Binding a nanobody to an HxlR family regulator

A lone tryptophan stands out in the site considered here, on a transcriptional regulator of the HxlR family from Burkholderiaceae. Its indole ring projects from a helix that ends in a run of glycines. The binder is a nanobody (VHH) of 120 residues.

Target sequence: MTDAIELAVAPFASSRQSCSMEQYVKVLSGAWTLRIFWVLLGGGACRFAEIARTIGDVSPKVLTSQLRVLERGGFIERRVIRAKTPHVEYKLTERGLAIESVFRAMEKVAEDLFPTTGKAE

Starting nanobody: QVQLQESGGGLVQPGGSLRLSCAASGLPTFGYVASWYRQAPGKERELVATTYGNGGNTQYADSVKGRFTISRDNAKNTVSLQMNSLKPEDTAVYYCNLEIFGPSWRGNYWGQGTQVTVSS

This is the structural model for those sequences.
């Protein structure tokens, strides 16, 4: 009986342990997620400073937190590059690249709902 | 200021090949997403191919898979479309598109288009 109405009327947590859609929404709700995605989509493997510079107006603390969220979700990978001076780079994983179509669909709807009036001039 | 110039269009027989080129100037020192679109008379503009800045990632419309190859030369800021085994239905104006994201480089940029005509 509870199974038939599990989602609507059961106040107990049938823990909805993040269905796939809810996990996507949580990742997408990050304040800088779209900007990080576009920077990495266009730039490939990028250092922290390159991402920060391209986005603009983001604090290092916030960017670090957002990159960690995306890394834990498997959308980006963080790599330590062994070189004369070691450094860290970030890039989209195949899972991260798969989000492009979602972002494009959302962008199309968003432009219809929230026209960018200042952009045209 | 970002400017795009396409070249390489022309008239070719069915089965022939063409290589389109898109030269970009005024780009930031950072990456972009590049695409080729085409528009046949009386039809909507359609995506043909996309290349991403992270090395070798590409996407193609089903109608051109196996025949067209998109590539980019980041040192020259040039995006190319090698078109092989051309068919009459590939006849269209082809447009280069760059997407740049960042405070100083927001939006999509388009070239003026180059005509490709496939006819015997």
């Amino acid at each position: 009986m509870t199974d038939a109405i599990e989602l609507a009327v059961a106040p107990f947590a049938s823990s909805r342990q993040s269905c796939s859609m809810e996990q996507y929404v949580k990742v997408l709700s990050g304040a800088w997620t779209l900007r990080i995605f576009w920077v990495l989509l266009g730039g490939g493997a990028c250092r922290f400073a390159e991402i920060a510079r391209t986005i603009g107006d983001v604090s290092p603390k916030v960017l670090t937190s957002q990159l960690r969220v995306l890394e834990r979700g498997g959308f980006i990978e963080r790599r330590v590059i062994r070189a004369k001076t070691p450094h860290v780079e970030y890039k989209l994983t195949e899972r991260g690249l798969a989000i492009e179509s979602v972002f494009r669909a959302m962008e199309k709807v968003a432009e219809d709902l929230f026209p960018t009036t200042g952009k045209a001039e | 200021q970002v400017q795009l110039q396409e070249s390489g269009g022309g008239l070719v027989q069915p089965g022939g090949s063409l290589r389109l080129s898109c030269a970009a100037s005024g780009l930031p020192t950072f990456g972009y997403v590049a695409s080729w679109y085409r528009q046949a008379p009386g039809k909507e503009r359609e995506l043909v191919a996309t290349t991403y800045g992270n090395g070798g990632n590409t996407q193609y419309a089903d109608s051109v898979k196996g025949r067209f190859t998109i590539s980019r030369d980041n040192a020259k800021n040039t995006v190319s479309l090698q078109m092989n085994s051309l068919k009459p239905e590939d006849t269209a104006v082809y447009y280069c598109n760059l997407e740049i994201f960042g405070p100083s480089w927001r939006g999509n940029y388009w070239g003026q288009g180059t005509q490709v005509t496939v006819s015997s």

All structures and binding outcomes below are predictions, with no experimental measurement behind them. Residues are numbered sequentially along each chain, not by an antibody scheme. Each trial makes substitutions in the running best, which at first is the starting nanobody, a design that cannot be placed on the target with confidence.

Trial 1. Judged against the running best, F30→I + G53→Y is predicted to confer diminished binding. The pair exchanges an aromatic ring in CDR1 for a branched aliphatic group and puts a bulky phenol where CDR2 has no side chain. Neither parent nor variant adopts a reliable pose, so contacts cannot explain the decline. The starting design is retained.

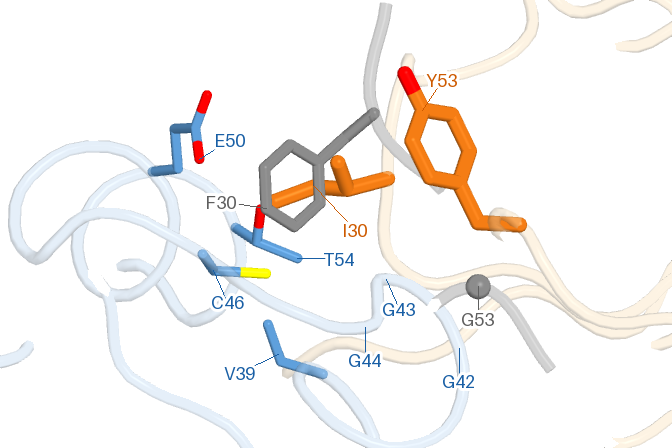
F30→I + G53→Y with target V39, G42, G43, E50 and T54; in the close-ups, old side chains are gray, new ones orange and target residues blue. Each close-up shows one of several predicted models, with close polar atoms joined by dashes; only those that persist from model to model count as bonds in the text.

Trial 2. N57→D is expected to improve binding. A defined pose now emerges, in which the new CDR2 aspartate forms a salt bridge with target K91 and rests against target L97. Aspartate has nearly the shape of asparagine, so the added negative charge, paired with the lysine, is the likely source of the gain. This variant becomes the running best.

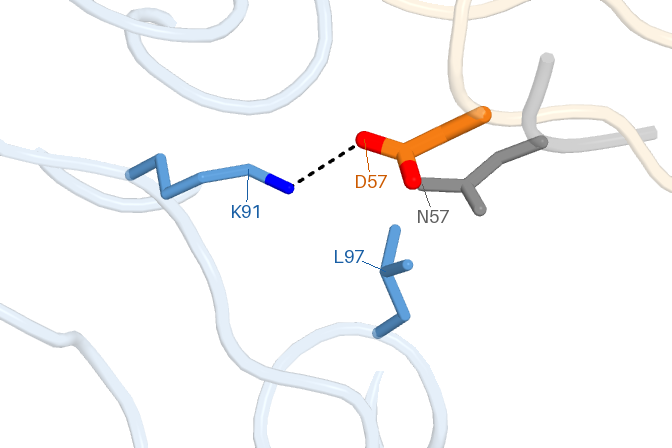
N57→D with target K91 and L97.

Trial 3. Owing to Y52→K + N54→R + F101→M, the modelled complex strengthens. In CDR2, Y52 lies against target L41, L97 and E100 and hydrogen-bonds to the glutamate. K52 gives up L97, keeps L41 and forms a salt bridge with E100. Binder N54 only grazes target G43 and G44, whereas R54 packs against G43, makes a main-chain hydrogen bond with G42, bonds to the backbone of G43 and A45, and pairs with E50. In CDR3, F101 covers target W38 and G42, while the more flexible M101 spreads across R35, W38, V39 and T54.

Elsewhere, binder P103 gains a backbone hydrogen bond to target R35, and binder Y32 loses its main-chain bond with target G42. Both new cations find acidic partners, a plausible benefit, but this trial cannot divide the credit. All three substitutions are carried forward.

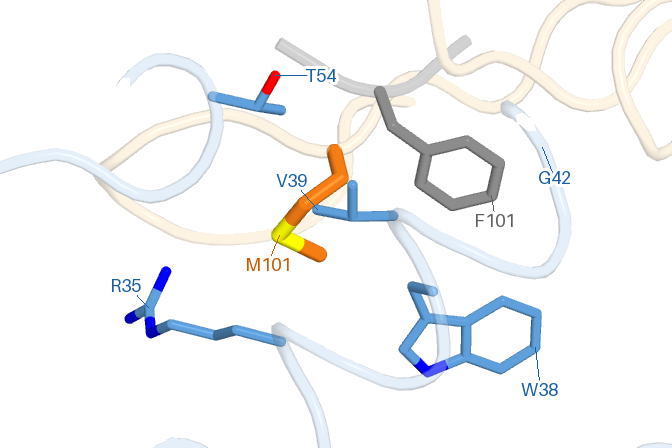
F101→M with target R35, W38, V39, G42 and T54.

Trial 4. Engineered into the running best, P28→T loosens predicted binding. P28, in CDR1, has no persistent contact with the target, and the variant cannot be placed reliably. No lost contact accounts for this, although proline restricts the backbone and may help to hold the loop in shape. P28 stays.

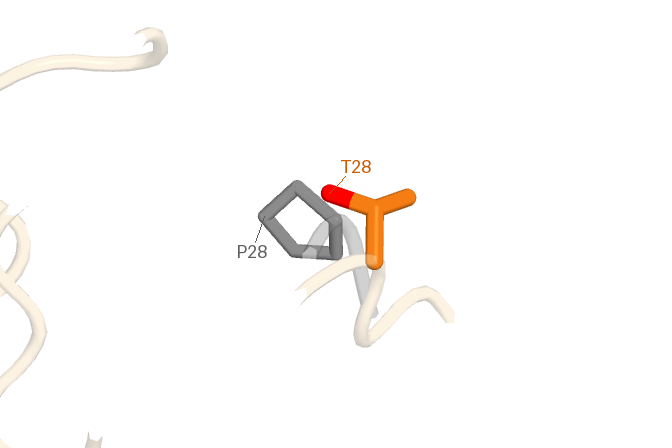
P28→T, with no target residue near enough to be drawn.

Trial 5. Introducing G31→N + Q59→N + N108→D into the binder sharply lowers its predicted affinity, and the pose becomes uncertain. Beforehand, G31 in CDR1 merely brushes target G42 and G43, while Q59 in CDR2 and N108 in CDR3 make no lasting contact. Such sparse contacts do not reveal whether the added side chain, the shortened amide or the new charge is responsible. The set is discarded.

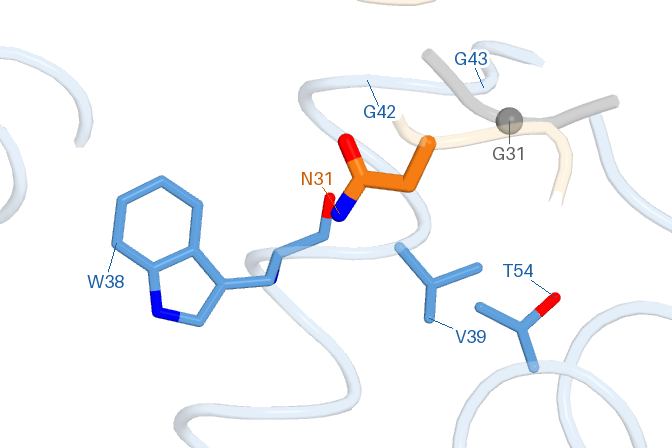
G31→N with target W38, V39, G42, G43 and T54.

Trial 6. Within the binder, K52→S greatly decreases computed affinity, leaving no dependable pose. Lysine serves a double purpose here, packing against target L41 while its ammonium group pairs with target E100. Serine is probably too short for either role. The earlier tyrosine also reaches both residues, which suggests that length matters along with a polar tip. K52 is kept.

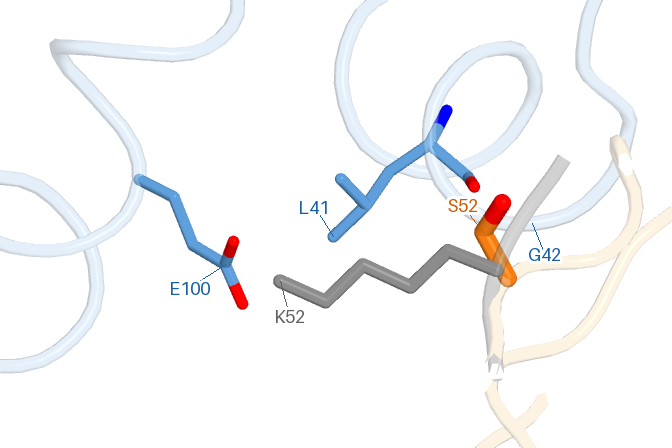
K52→S, laid onto the earlier design's pose, with target L41, G42 and E100.

Trial 7. Compared with the running best, Y32→I confers greatly diminished binding in the model, and the variant has no settled placement. Y32 makes only glancing contact with target G42, too little to explain so large an effect. Its ring may support the binder's own loops, or a β-branched residue may suit this part of CDR1 poorly. The tyrosine remains.

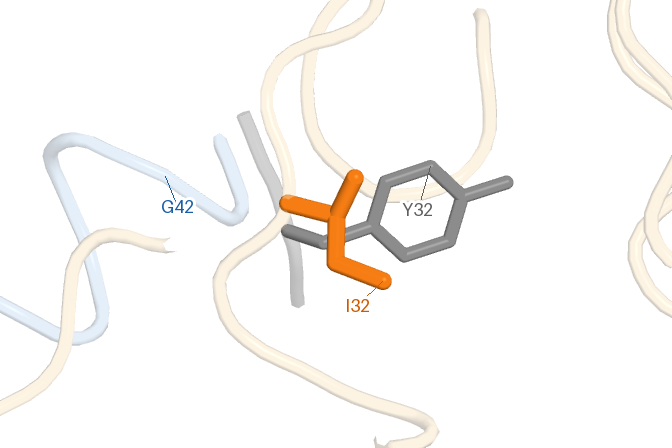
Y32→I with target G42.

Trial 8. R106→E is expected to weaken binding severely. In CDR3, R106 lies against target W38 and forms a salt bridge with target E107, despite the like charge of target R104 nearby. The glutamate variant has no reliable pose. Charge reversal might relieve the repulsion from R104, but it would also set an acid beside E107 and shorten the side chain covering the indole. Those costs appear to dominate, and R106 is retained.

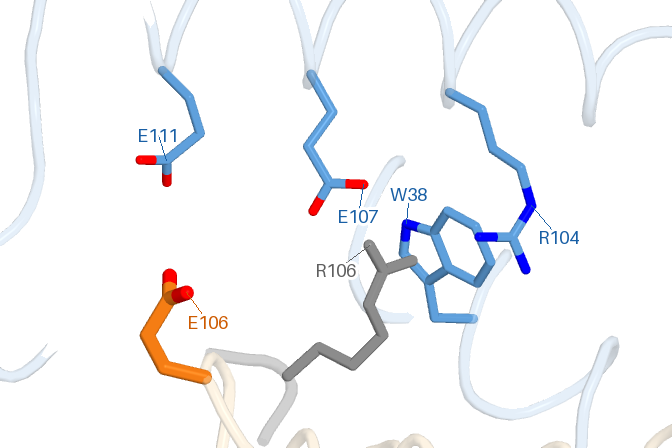
R106→E, laid onto the earlier design's pose, with target W38, R104, E107 and E111.

Trial 9. With F30→N + G31→N + N108→D, the predicted complex weakens greatly and loses its defined arrangement. In the running best, F30 packs against target E50, G31 skims target G42 and G43, and N108 has no steady partner. Removing the phenyl ring could matter, but G31→N and N108→D also appear in trial 5, which fares similarly with F30 intact. No single cause can be assigned, and none of the three is adopted.

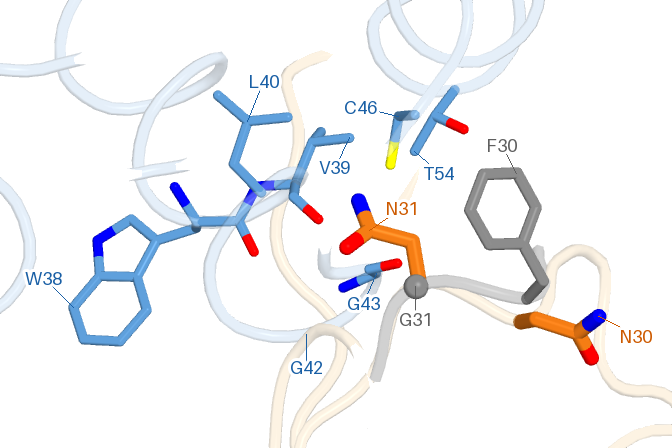
G31→N and F30→N, laid onto the earlier design's pose, with target W38, V39, G42, G43, C46 and T54.

Trial 10. Built into the running best, T29→L is predicted to loosen binding drastically. T29, in CDR1, sits against target T54, and the leucine variant cannot be positioned with confidence. Leucine is larger and lacks a hydroxyl, so it may crowd this contact or disturb the loop. T29 stays.

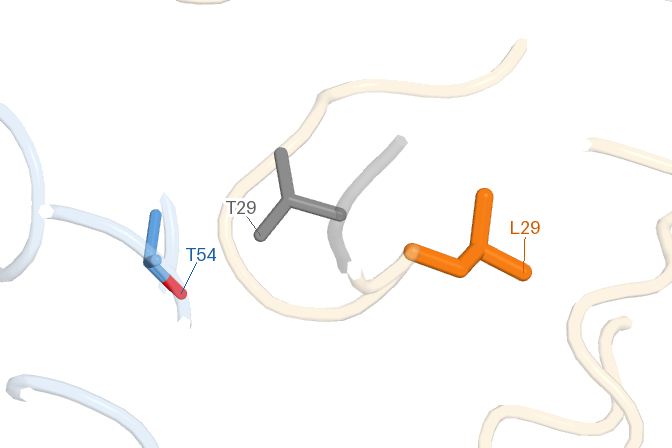
T29→L with target T54.

Trial 11. Introducing G31→N + G107→T into the binder raises its predicted affinity. Where G31 scarcely reaches target G42 and G43, N31 packs against G43 and E50 and hydrogen-bonds to the E50 carboxylate. Binder position 107, in CDR3, has no stable contact as either glycine or threonine, and binder R54 loses its bond to the backbone of target A45. The amide offers the visible explanation, though threonine could contribute by stiffening CDR3. Evidently N31 can be accommodated, which shifts suspicion in trials 5 and 9 toward its companions. Both substitutions enter the running best.

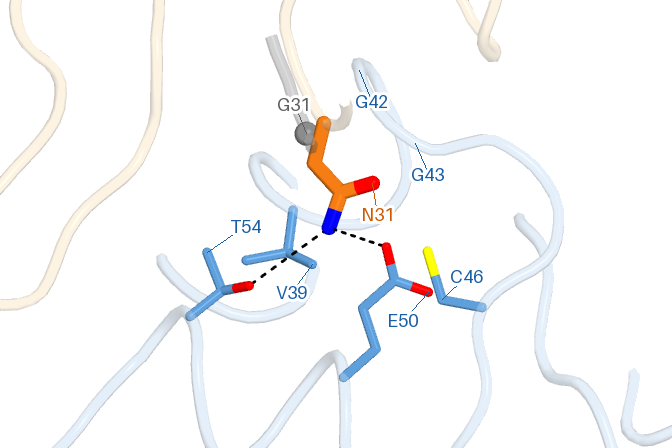
G31→N with target V39, G42, G43, C46, E50 and T54.

Trial 12. Within the binder, R54→N + W105→S decreases modelled affinity by a wide margin, and no trustworthy pose remains. The pair removes large side chains from separate parts of the interface. R54 engages target G42 and G43 and pairs with E50, while W105 in CDR3 packs against target L34, R35 and W38 and hydrogen-bonds to E107. Asparagine cannot supply the charge, nor serine the broad surface, so either loss could be costly. The running best is unchanged.

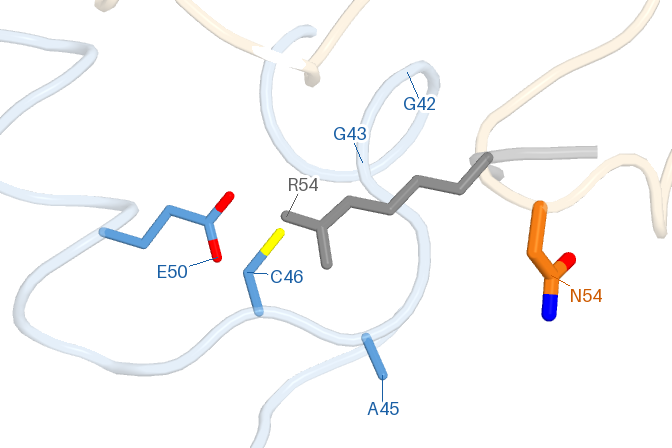
R54→N, laid onto the earlier design's pose, with target G42, G43, A45, C46 and E50.

Trial 13. Judged against the running best, F30→N confers improved predicted binding. By now F30 only just reaches target G42, and N30 makes no persistent contact at all. The gain appears next door, where binder N31 adds packing against target G42 and hydrogen bonds to the backbone of V39 and G43. Removing the ring probably lets CDR1 settle against the end of the helix. The substitution is carried forward. With asparagine now accepted at both 30 and 31, N108→D becomes the leading suspect in trials 5 and 9, although it is never tested alone.

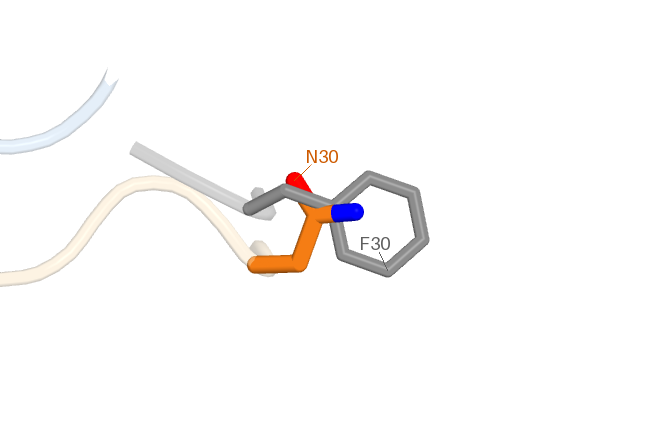
F30→N, with no target residue within drawing range.

Trial 14. G53→D + R106→L is expected to weaken binding greatly, and the variant lacks a credible pose. Binder G53 forms main-chain hydrogen bonds with target L41 and G42, a close approach that a side chain could obstruct. Leucine at 106 might still cover target W38 but cannot pair with target E107. The result agrees with trials 1 and 8, where these positions are also altered, without separating the two effects. Neither substitution is kept.

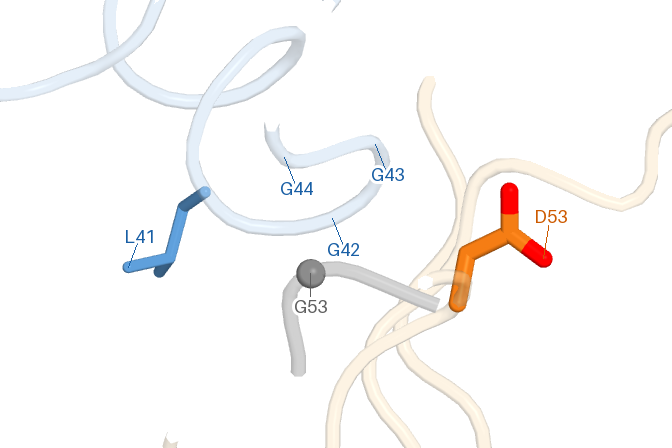
G53→D, laid onto the earlier design's pose, with target L41, G42, G43 and G44.

Trial 15. Owing to R54→N, the computed complex weakens. N54 preserves the main-chain bond with target G42 and the packing against G43, but loses the bond to the G43 backbone and the salt bridge with E50. Binder N31 also trades its packing on target G42 for V39. Arginine's reach and charge therefore seem useful, and R54 is retained. The pose survives here, which suggests that W105→S contributes to the larger loss in trial 12, though the parents differ at position 30.

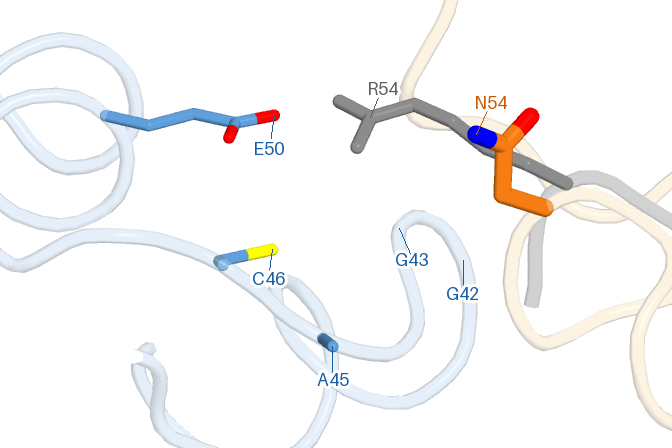
R54→N with target G42, G43, A45, C46 and E50.

The best design overall is that of trial 13, carrying F30→N + G31→N + Y52→K + N54→R + N57→D + F101→M + G107→T. It is predicted to bind far better than the start, with moderate confidence in the modelled interface.

Final nanobody: QVQLQESGGGLVQPGGSLRLSCAASGLPTNNYVASWYRQAPGKERELVATTKGRGGDTQYADSVKGRFTISRDNAKNTVSLQMNSLKPEDTAVYYCNLEIMGPSWRTNYWGQGTQVTVSS

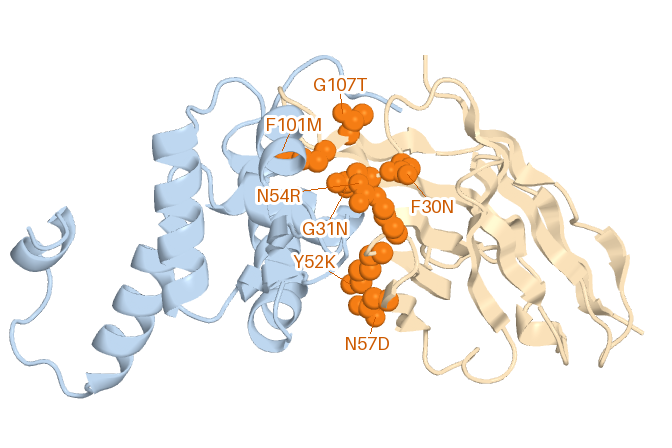
The whole final complex, with the target pale blue, the binder pale orange and side chains that differ from the start as orange spheres.

The predictions favor a binder that grips the exposed backbone of target V39 and L41 to G43 while covering target W38. At the helix end, they favor a small amide at binder 31, asparagine over phenylalanine beside it at 30, and glycine at 53, with binder V33 resting on target L41. Long cationic side chains at binder 52 and 54 meet target E100 and E50. Binder D57 helps early, although its salt bridge with target K91 is absent from the final interface.

Around target W38, the predictions favor a flexible hydrophobic residue at binder 101, a large aromatic at 105 and arginine at 106, the last two also engaging target E107. Binder E99 pairs with target R104, and the backbone of binder P103 and S104 bonds to target R35. The changes to avoid are shortening K52 or R54, reversing the charge of R106 and, less certainly, adding a side chain at 53, shrinking W105 or placing an acid at 108. The binder's P28, T29 and Y32 are also best preserved, despite touching the target little or not at all.